Q: What is the target, and where is the site?

A: It is a cyclic nucleotide-binding domain-containing protein from Chryseobacterium, possibly just one domain of it. The site is a largely hydrophobic surface spanning helices, strands and loops. All structures and binding outcomes discussed here are computed predictions, not measurements.

Q: The target sequence is: MISETYLRSYGAIEKNYKKASLIFSVGSLQENYYQIIEGIVKLSFSGLDERDKTFKLLRKGECISLYSIFVEMPLLHNALTITDCSIMIMSKKCFFKMIM

The starting antibody Fv is: VH: QVQLVQSGAEVKKPGASVKVSCKASGYNITYYPINWMRQAPGQGLEWMGWIVKYVDSTTYADKFQGRVTFTLDTSISTAYMELSRLRSDDTAVYYCARGLDFFPGIFGYWGQGTLVTVSS VL: DVVMTQSPLSLPVTLGQPASISCRSSQSFELKHIPSPLHWYLQKPGQSPQLLIYLVSSRFSGVPDRFSGSGSGTDFTLKISRVEAEDVGVYYCMQVMKLPYTFGQGTKLEIK

Folding the sequences together gives this model.
């Protein structure tokens, strides 16, 4: 994954989340790049026919739904913290400036 | 175990409509986009768009906007593609496809294809 | 729309020999630190397409390691180290970075 120092140099900020916090919800458009510094995040399909189905667990250094940022498809899952988390956040605009 | 099974071949006249079905098994179609592609005889693949129920999102490639409609009947796990005002150049094999769990735009699962022939 | 151009369009190969297929995009997918969203499919005779390689170089489950992908920017390559009879078919590259999603025109691999 991208180094934290490099992300900060392009304007990323660190945000702390308490356990059981919602990072983003299903149906929203992705406006930020997210990379986990510390903690565990789950992706889930909750809120329809299948309650709280965990799709995937994400850990330190992993990006949350990275490739969704390129398409105009609404996010297909919730991202929730399982532990207290520290997450690096960068706007979509800054992220594209950094990677292009 | 993910399977996508499509309806049989169809022969249509110009100006008619066709509705192709795609029955999914091994997963819940509510949560994953179904993408539609077509392939004219001897030609390459062309993406037509997607539909996903969970977020009520439907997107059509501009070329097909106004002539194609995607629908879902989740009670029978079936997606539909309807193409209206058919022309001879709509003769193609039509495919439905589903993405991988973690990357919906990577099509790991395809239906067997449905030949639609449009002739006078 | 992003145009994906494959070469060659026809690729006759002797069994056991290597094969190489090029895919070029009309717009740069040069991405720093992350792989480009470029994928490869094989359509065997009479079958629907099947996924081979995703994100430039990752092999899909069950794909033999004689298949490899590489590239960046506008230029991407699929290689087969030793062609087998089961590899016959049409190979397509596909970009999923910009709508509409687009495929290359295909490369037909044949045993000569």
């Amino acid at each position: 994954m991208i180094s934290e120092t490099y992300l900060r140099s392009y304007g990323a900020i660190e945000k702390n989340y308490k356990k059981a916090s919602l990072i983003f919800s299903v149906g929203s458009l992705q406006e930020n790049y997210y990379q986990i510094i510390e903690g565990i995040v789950k992706l889930s399909f909750s809120g329809l026919d299948e309650r709280d189905k965990t799709f995937k667990l994400l850990r330190k250094g992993e990006c949350i739904s990275l490739y969704s940022i390129f398409v105009e498809m609404p996010l297909l899952h919730n991202a929730l913290t399982i532990t207290d988390c520290s997450i690096m956040i960068m706007s979509k605009k800054c992220f594209f400036k950094m990677i292009m | 175990q993910v399977q996508l099974v499509q309806s049989g071949a169809e022969v249509k006249k110009p100006g008619a409509s066709v509705k192709v079905s795609c029955k999914a098994s091994g997963y819940n179609i509510t949560y994953y986009p179904i993408n539609w592609m077509r392939q004219a005889p001897g030609q390459g693949l062309e993406w037509m768009g997607w539909i996903v129920k969970y977020v009520d999102s439907t997107t059509y490639a501009d070329k097909f906007q106004g002539r194609v409609t995607f629908t879902l009947d989740t009670s029978i796990s079936t997606a539909y593609m309807e193409l209206s005002r058919l022309r001879s150049d709509d003769t193609a094999v039509y495919y439905c496809a589903r993405g991988l769990d973690f990357f919906p735009g990577i099509f790991g699962y395809w239906g067997q294809g449905t030949l639609v022939t449009v002739s006078s | 729309d992003v145009v994906m151009t494959q070469s060659p369009l026809s690729l006759p190969v002797t069994l056991g020999q290597p094969a190489s297929i090029s895919c070029r995009s009309s717009q740069s997918f040069e991405l720093k630190h992350i792989p480009s969203p470029l994928h490869w499919y094989l359509q065997k005779p009479g079958q629907s397409p099947q996924l081979l390689i995703y994100l430039v170089s990752s092999r899909f489950s069950g794909v033999p390691d004689r298949f490899s992908g590489s590239g960046s920017g506008t230029d991407f390559t699929l290689k087969i180290s030793r062609v087998e009879a089961e590899d016959v078919g049409v190979y397509y590259c596909m970009q999923v970075m910009k709508l509409p999603y687009t495929f290359g025109q295909g490369t037909k691999l044949e045993i000569k």

How should I read the residue names and comparisons?

A: H: and L: mark the antibody's heavy and light chains, each numbered sequentially, and unprefixed residues belong to the target. Each candidate is built on the best design so far and compared with it. Only predicted improvements carry forward.

Q: Does L:H33F improve predicted binding, or is it a liability?

A: It improves predicted binding and is kept. In CDR-L1, both histidine and phenylalanine lie against I2 and Y6, and the less polar ring probably suits these hydrophobic neighbours better. Elsewhere, H:F102 gains L43 and T54, while H:F103 loses Y67.

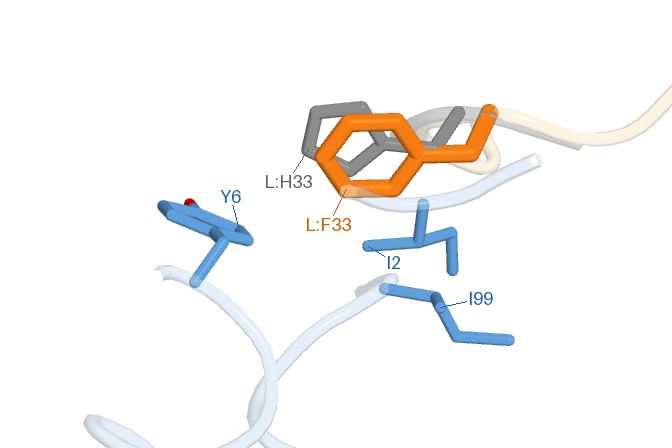
L:H33F, with the old side chain gray, the new one orange, and target residues I2, Y6 and I99 blue. In every panel, a dashed line is a polar contact in that particular model; some don't hold up in repeat predictions, and the text doesn't count them.

Q: Is binding expected to rise after H:V55Y?

A: No, it is expected to fall sharply. The CDR-H2 valine nestles against G27, P74 and L76. Tyrosine may be too bulky there, but the modelled complex is too uncertain to show its contacts.

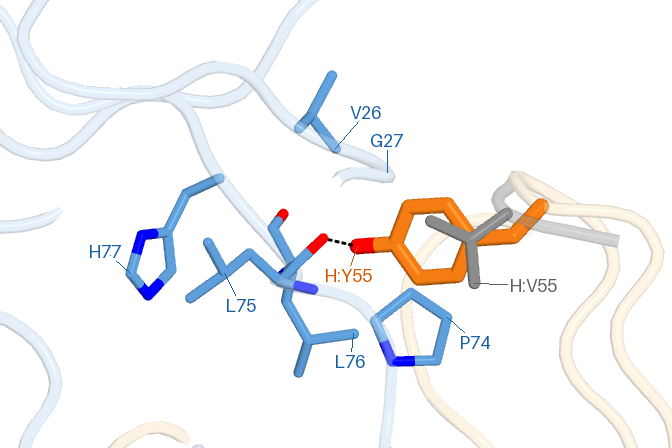
H:V55Y beside target residues G27, P74 and L76.

Q: After H:Y31N, does predicted binding go down?

A: Yes, it goes down. This CDR-H1 position touches F45 either way, but a small polar amide is probably a poorer partner for that ring than tyrosine. H:F102 also loses T54, although H:F103 regains Y67.

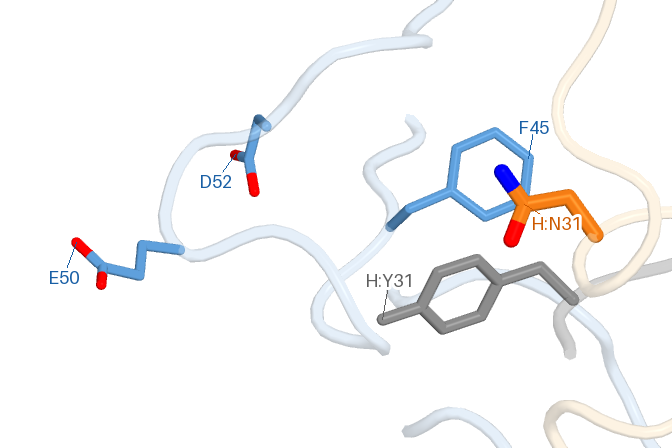
H:Y31N with target residues F45, E50 and D52.

Q: Does L:K32I help or hurt?

A: It hurts predicted binding. Both residues rest against I99 and form a backbone-to-backbone hydrogen bond with it, so local contacts in CDR-L1 do not explain the drop. A shift in CDR-H3 may contribute: H:F102 leaves L43, T54 and F55, while H:D101 picks up F55 and H:F103 picks up Y67.

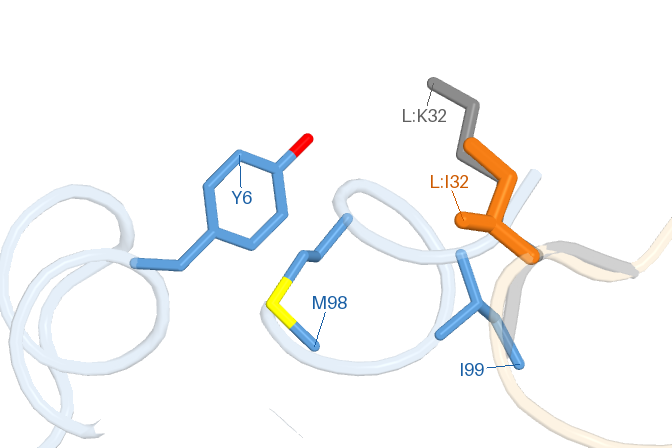
L:K32I near target residues Y6, M98 and I99.

Q: Does modelled binding rise with H:S57Y?

A: No, it stays about level. The CDR-H2 serine touches only P74, whereas tyrosine also reaches E72 and M73 and hydrogen-bonds to the E72 backbone. Meanwhile H:P104 loses M73 and H:F103 gains Y67. A wider footprint need not make a better design, and serine stays.

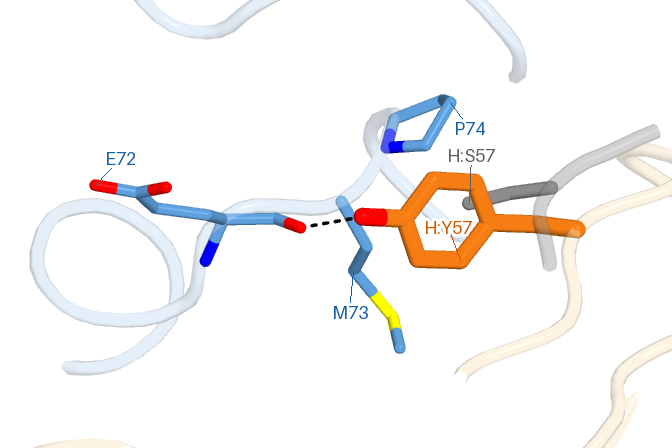
H:S57Y alongside target residues E72, M73 and P74.

Q: Is binding predicted to drop after H:G105F?

A: No, it is predicted to go up, making this the best design so far. Glycine has no lasting target contact, while phenylalanine extends from CDR-H3 onto V71 and M73. Covering these nonpolar side chains probably outweighs the contacts lost between H:V55 and G27 and between H:S57 and P74.

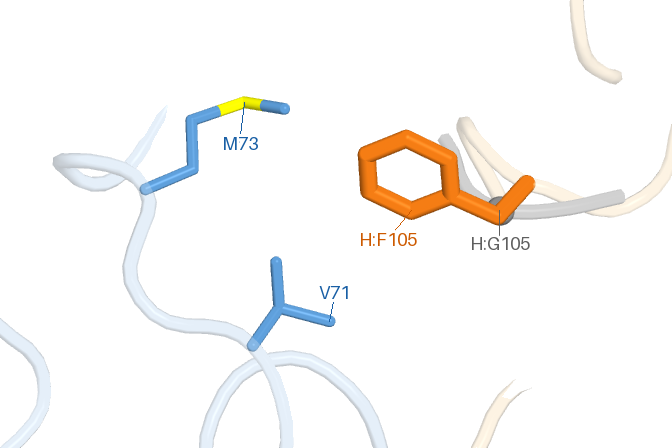
H:G105F with target residues V71 and M73.

Q: Is H:F103Q an improvement or a liability?

A: Neither; predicted binding is about the same, so phenylalanine stays. In the best design so far, this CDR-H3 ring lies against Y67, which glutamine only grazes. New contacts elsewhere may compensate, including a hydrogen bond from H:Y54 to the F45 backbone and L:F33 meeting M98.

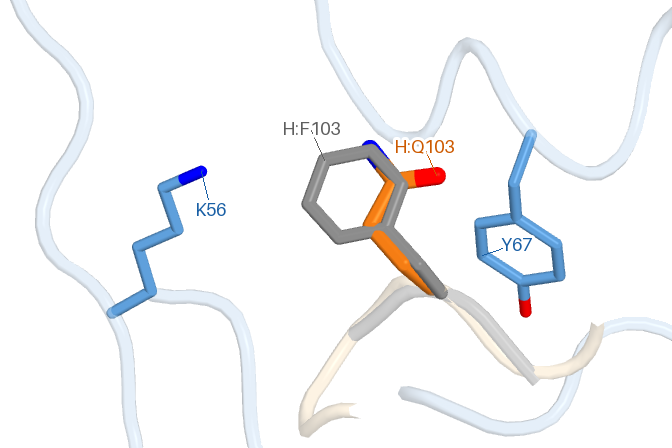
H:F103Q near target residues K56 and Y67.

Q: Does L:P37V raise computed binding?

A: No, it lowers it. Valine sits more fully against Y67 than the CDR-L1 proline does, but the backbone of nearby L:P35 loses its hydrogen bond to Y67. Proline's rigid ring may hold the loop in shape for that bond. Among other shifts, H:F105 trades M73 for Y67.

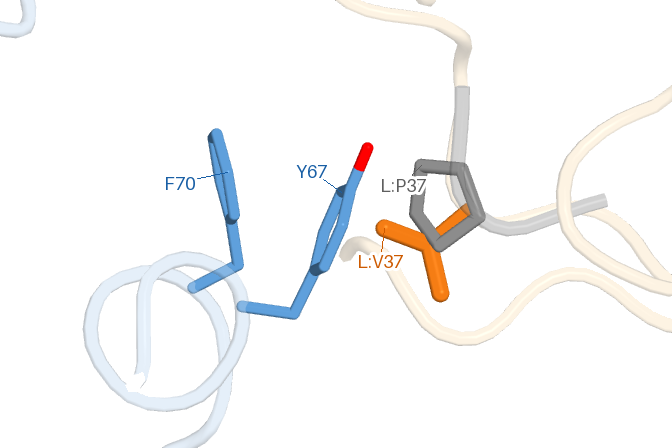
L:P37V beside target residues Y67 and F70.

Q: After H:Y54F, does predicted binding fall?

A: No, it stays roughly level. The CDR-H2 tyrosine touches V26 and F45 and hydrogen-bonds to the S46 backbone. Phenylalanine, lacking the hydroxyl, touches V26 and S46 without that bond, which suggests the bond contributes little. The substitution is not kept.

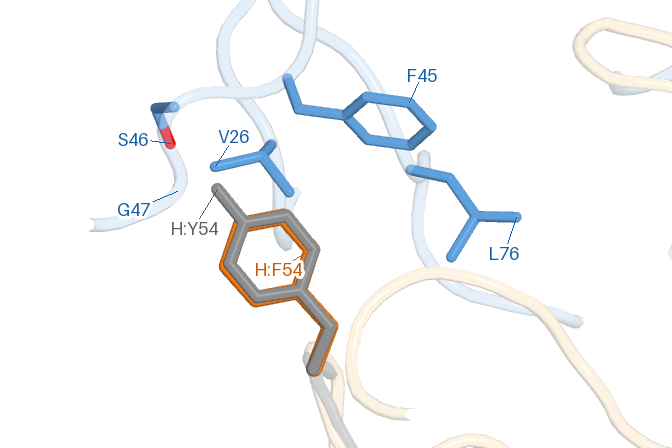
H:Y54F with target residues V26, F45 and S46.

Q: Does H:F103A benefit the design or set it back?

A: It is a large setback for predicted binding. Alanine gives up Y67 and finds no stable partner, and neighbouring H:F102 loses L43 and T54. Since glutamine is tolerated, the position seems to need some side-chain bulk, perhaps to support the loop, without strictly needing a ring.

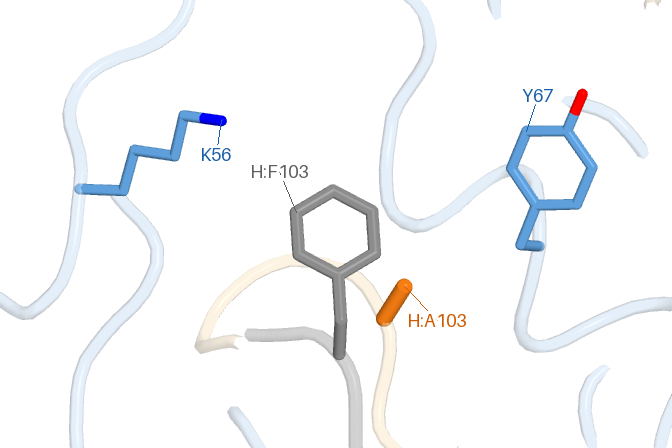
H:F103A near target residues K56 and Y67.

Q: Is binding expected to increase with L:L55I?

A: No, it is expected to stay flat, and leucine remains. Both isomers meet Y67 from CDR-L2, apparently offering similar hydrophobic surfaces despite their different branching. An added contact between L:F33 and M98 brings no evident benefit.

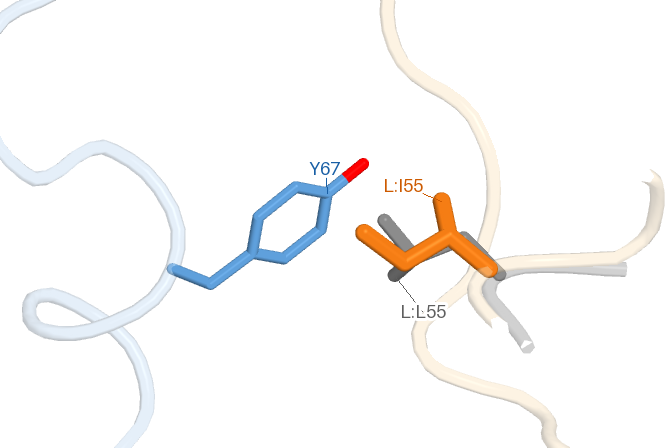
L:L55I beside target residue Y67.

Q: Does modelled binding go down after H:Y54K?

A: No, it goes up instead, and lysine carries forward. It keeps V26 but gives up tyrosine's contact with F45 and hydrogen bond to S46, so the contacts do not explain the gain. Possibly its hydrocarbon stem is enough for V26 while its charged tip stays in water. As with phenylalanine, the hydrogen bond looks dispensable.

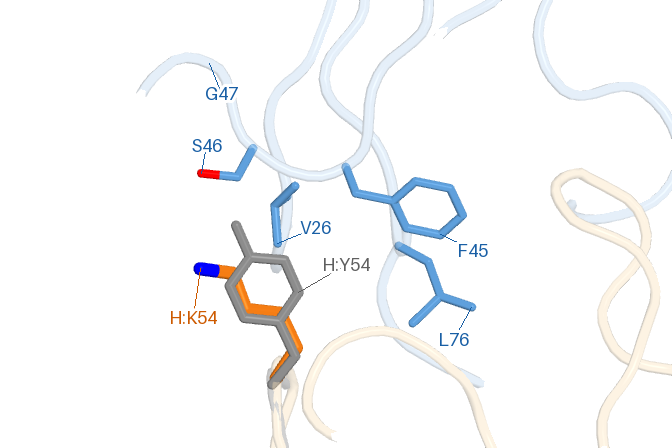
H:Y54K with target residues V26, F45 and S46.

Q: Is H:F102V an asset or a liability?

A: It is a liability for predicted binding. From CDR-H3, phenylalanine spans L43, F45, T54, F55, K56 and H77, whereas valine reaches only F55 and K56. Both are hydrophobic, so the ring's size and flat shape probably matter.

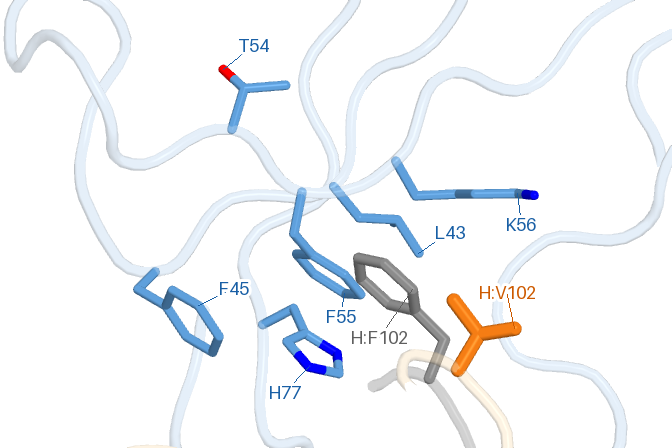
H:F102V among target residues L43, F45, T54, F55, K56 and H77.

Q: Does predicted binding rise after H:D56N?

A: No, it stays flat, and aspartate remains. Neither residue makes a persistent target contact from this CDR-H2 position, which may be why removing the negative charge matters so little.

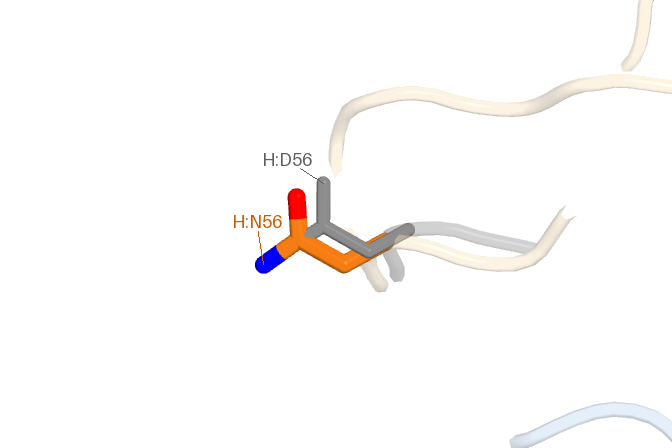
H:D56N, with no target residue close enough to be drawn.

Q: And with H:D101H, does computed binding decline?

A: Yes, it declines. Both residues touch T54 from CDR-H3, and H:V52 and H:P104 even gain M73, so the contacts offer no clear cause. Aspartate's charge or smaller size may suit the loop better.

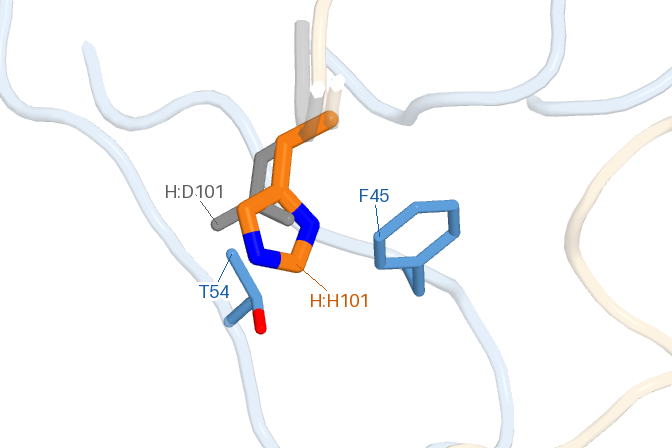
H:D101H near target residues F45 and T54.

Q: With H:F105 and H:K54 now in place, does H:V55Y help or hurt?

A: It again hurts predicted binding badly. Valine rests on P74 and L76, while tyrosine keeps P74 but leaves L76 for V26 and G27. H:V52 also loses L76, H:W50 loses V71, and H:Y31 loses F45. The larger ring seems to disturb how the heavy chain sits.

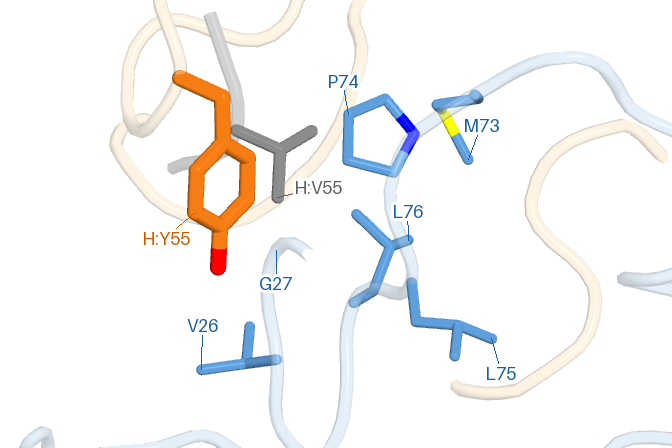
H:V55Y with target residues V26, G27, P74 and L76.

Q: Does H:Y32I increase modelled binding?

A: No, it holds about steady, so tyrosine stays. Either side chain meets F45 from CDR-H1, suggesting that an aliphatic surface serves as well as an aromatic one here.

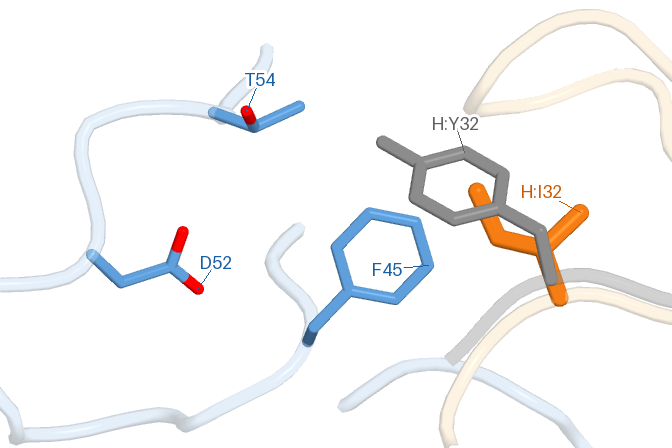
H:Y32I beside target residues F45, D52 and T54.

Q: After H:P33Y, is binding predicted to go down?

A: Yes, the predicted drop is large. Tyrosine keeps the CDR-H1 proline's contacts with M73 and L76 and adds a hydrogen bond to the P74 backbone. Despite some gains elsewhere, H:W50 loses V71, H:P104 loses L76 and H:F105 loses M73. Replacing a compact, rigid residue with a bulky one probably disrupts the surrounding fit.

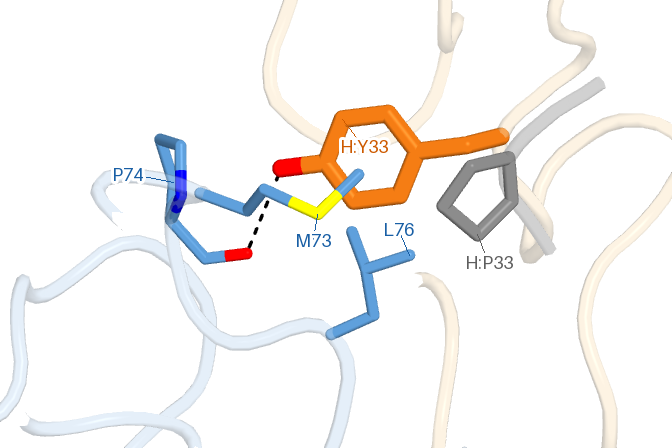
H:P33Y with target residues M73, P74 and L76.

Q: Which design is best overall?

A: The one carrying L:H33F + H:G105F + H:Y54K. It is predicted to bind far better than the start, with a confidently modelled interface.

Its sequence is: VH: QVQLVQSGAEVKKPGASVKVSCKASGYNITYYPINWMRQAPGQGLEWMGWIVKKVDSTTYADKFQGRVTFTLDTSISTAYMELSRLRSDDTAVYYCARGLDFFPFIFGYWGQGTLVTVSS VL: DVVMTQSPLSLPVTLGQPASISCRSSQSFELKFIPSPLHWYLQKPGQSPQLLIYLVSSRFSGVPDRFSGSGSGTDFTLKISRVEAEDVGVYYCMQVMKLPYTFGQGTKLEIK

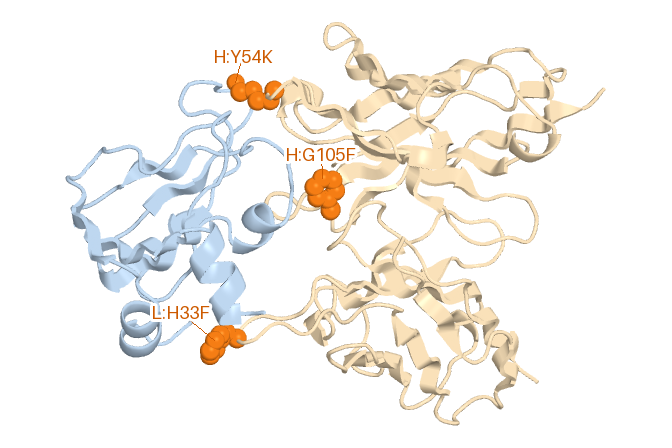
The whole final complex, with the target pale blue, the binder pale orange, and side chains that differ from the start as orange spheres.

Q: What does this target want from a binder?

A: The predictions favor phenylalanine on several mostly nonpolar patches: H:F102 across the surface around L43, F45 and F55, H:F105 on V71 and M73, and L:F33 on I2 and Y6. Around M73, P74 and L76, they favor compact H:P33 and H:V55, supported by H:W50, H:V52 and H:P104. At F45, H:Y31 fares better than asparagine, while H:Y32 can give way to isoleucine. Beside V26, H:K54 is preferred to either aromatic residue tried, and beside T54, H:D101 is preferred to histidine.

Near Y67, the favored design keeps a substantial side chain such as H:F103, a hydrophobic one such as L:L55, and the backbone hydrogen bond from L:P35. L:L31, L:I34 and L:M97 cover F70, and L:K32 pairs its backbone with that of I99.

The predictions argue most strongly against tyrosine in place of H:P33 or H:V55 and alanine in place of H:F103. They also disfavor valine for H:F102 or L:P37, and isoleucine for L:K32. An extra contact or hydrogen bond does not by itself improve predicted binding, so weigh each against what the neighbouring residues lose.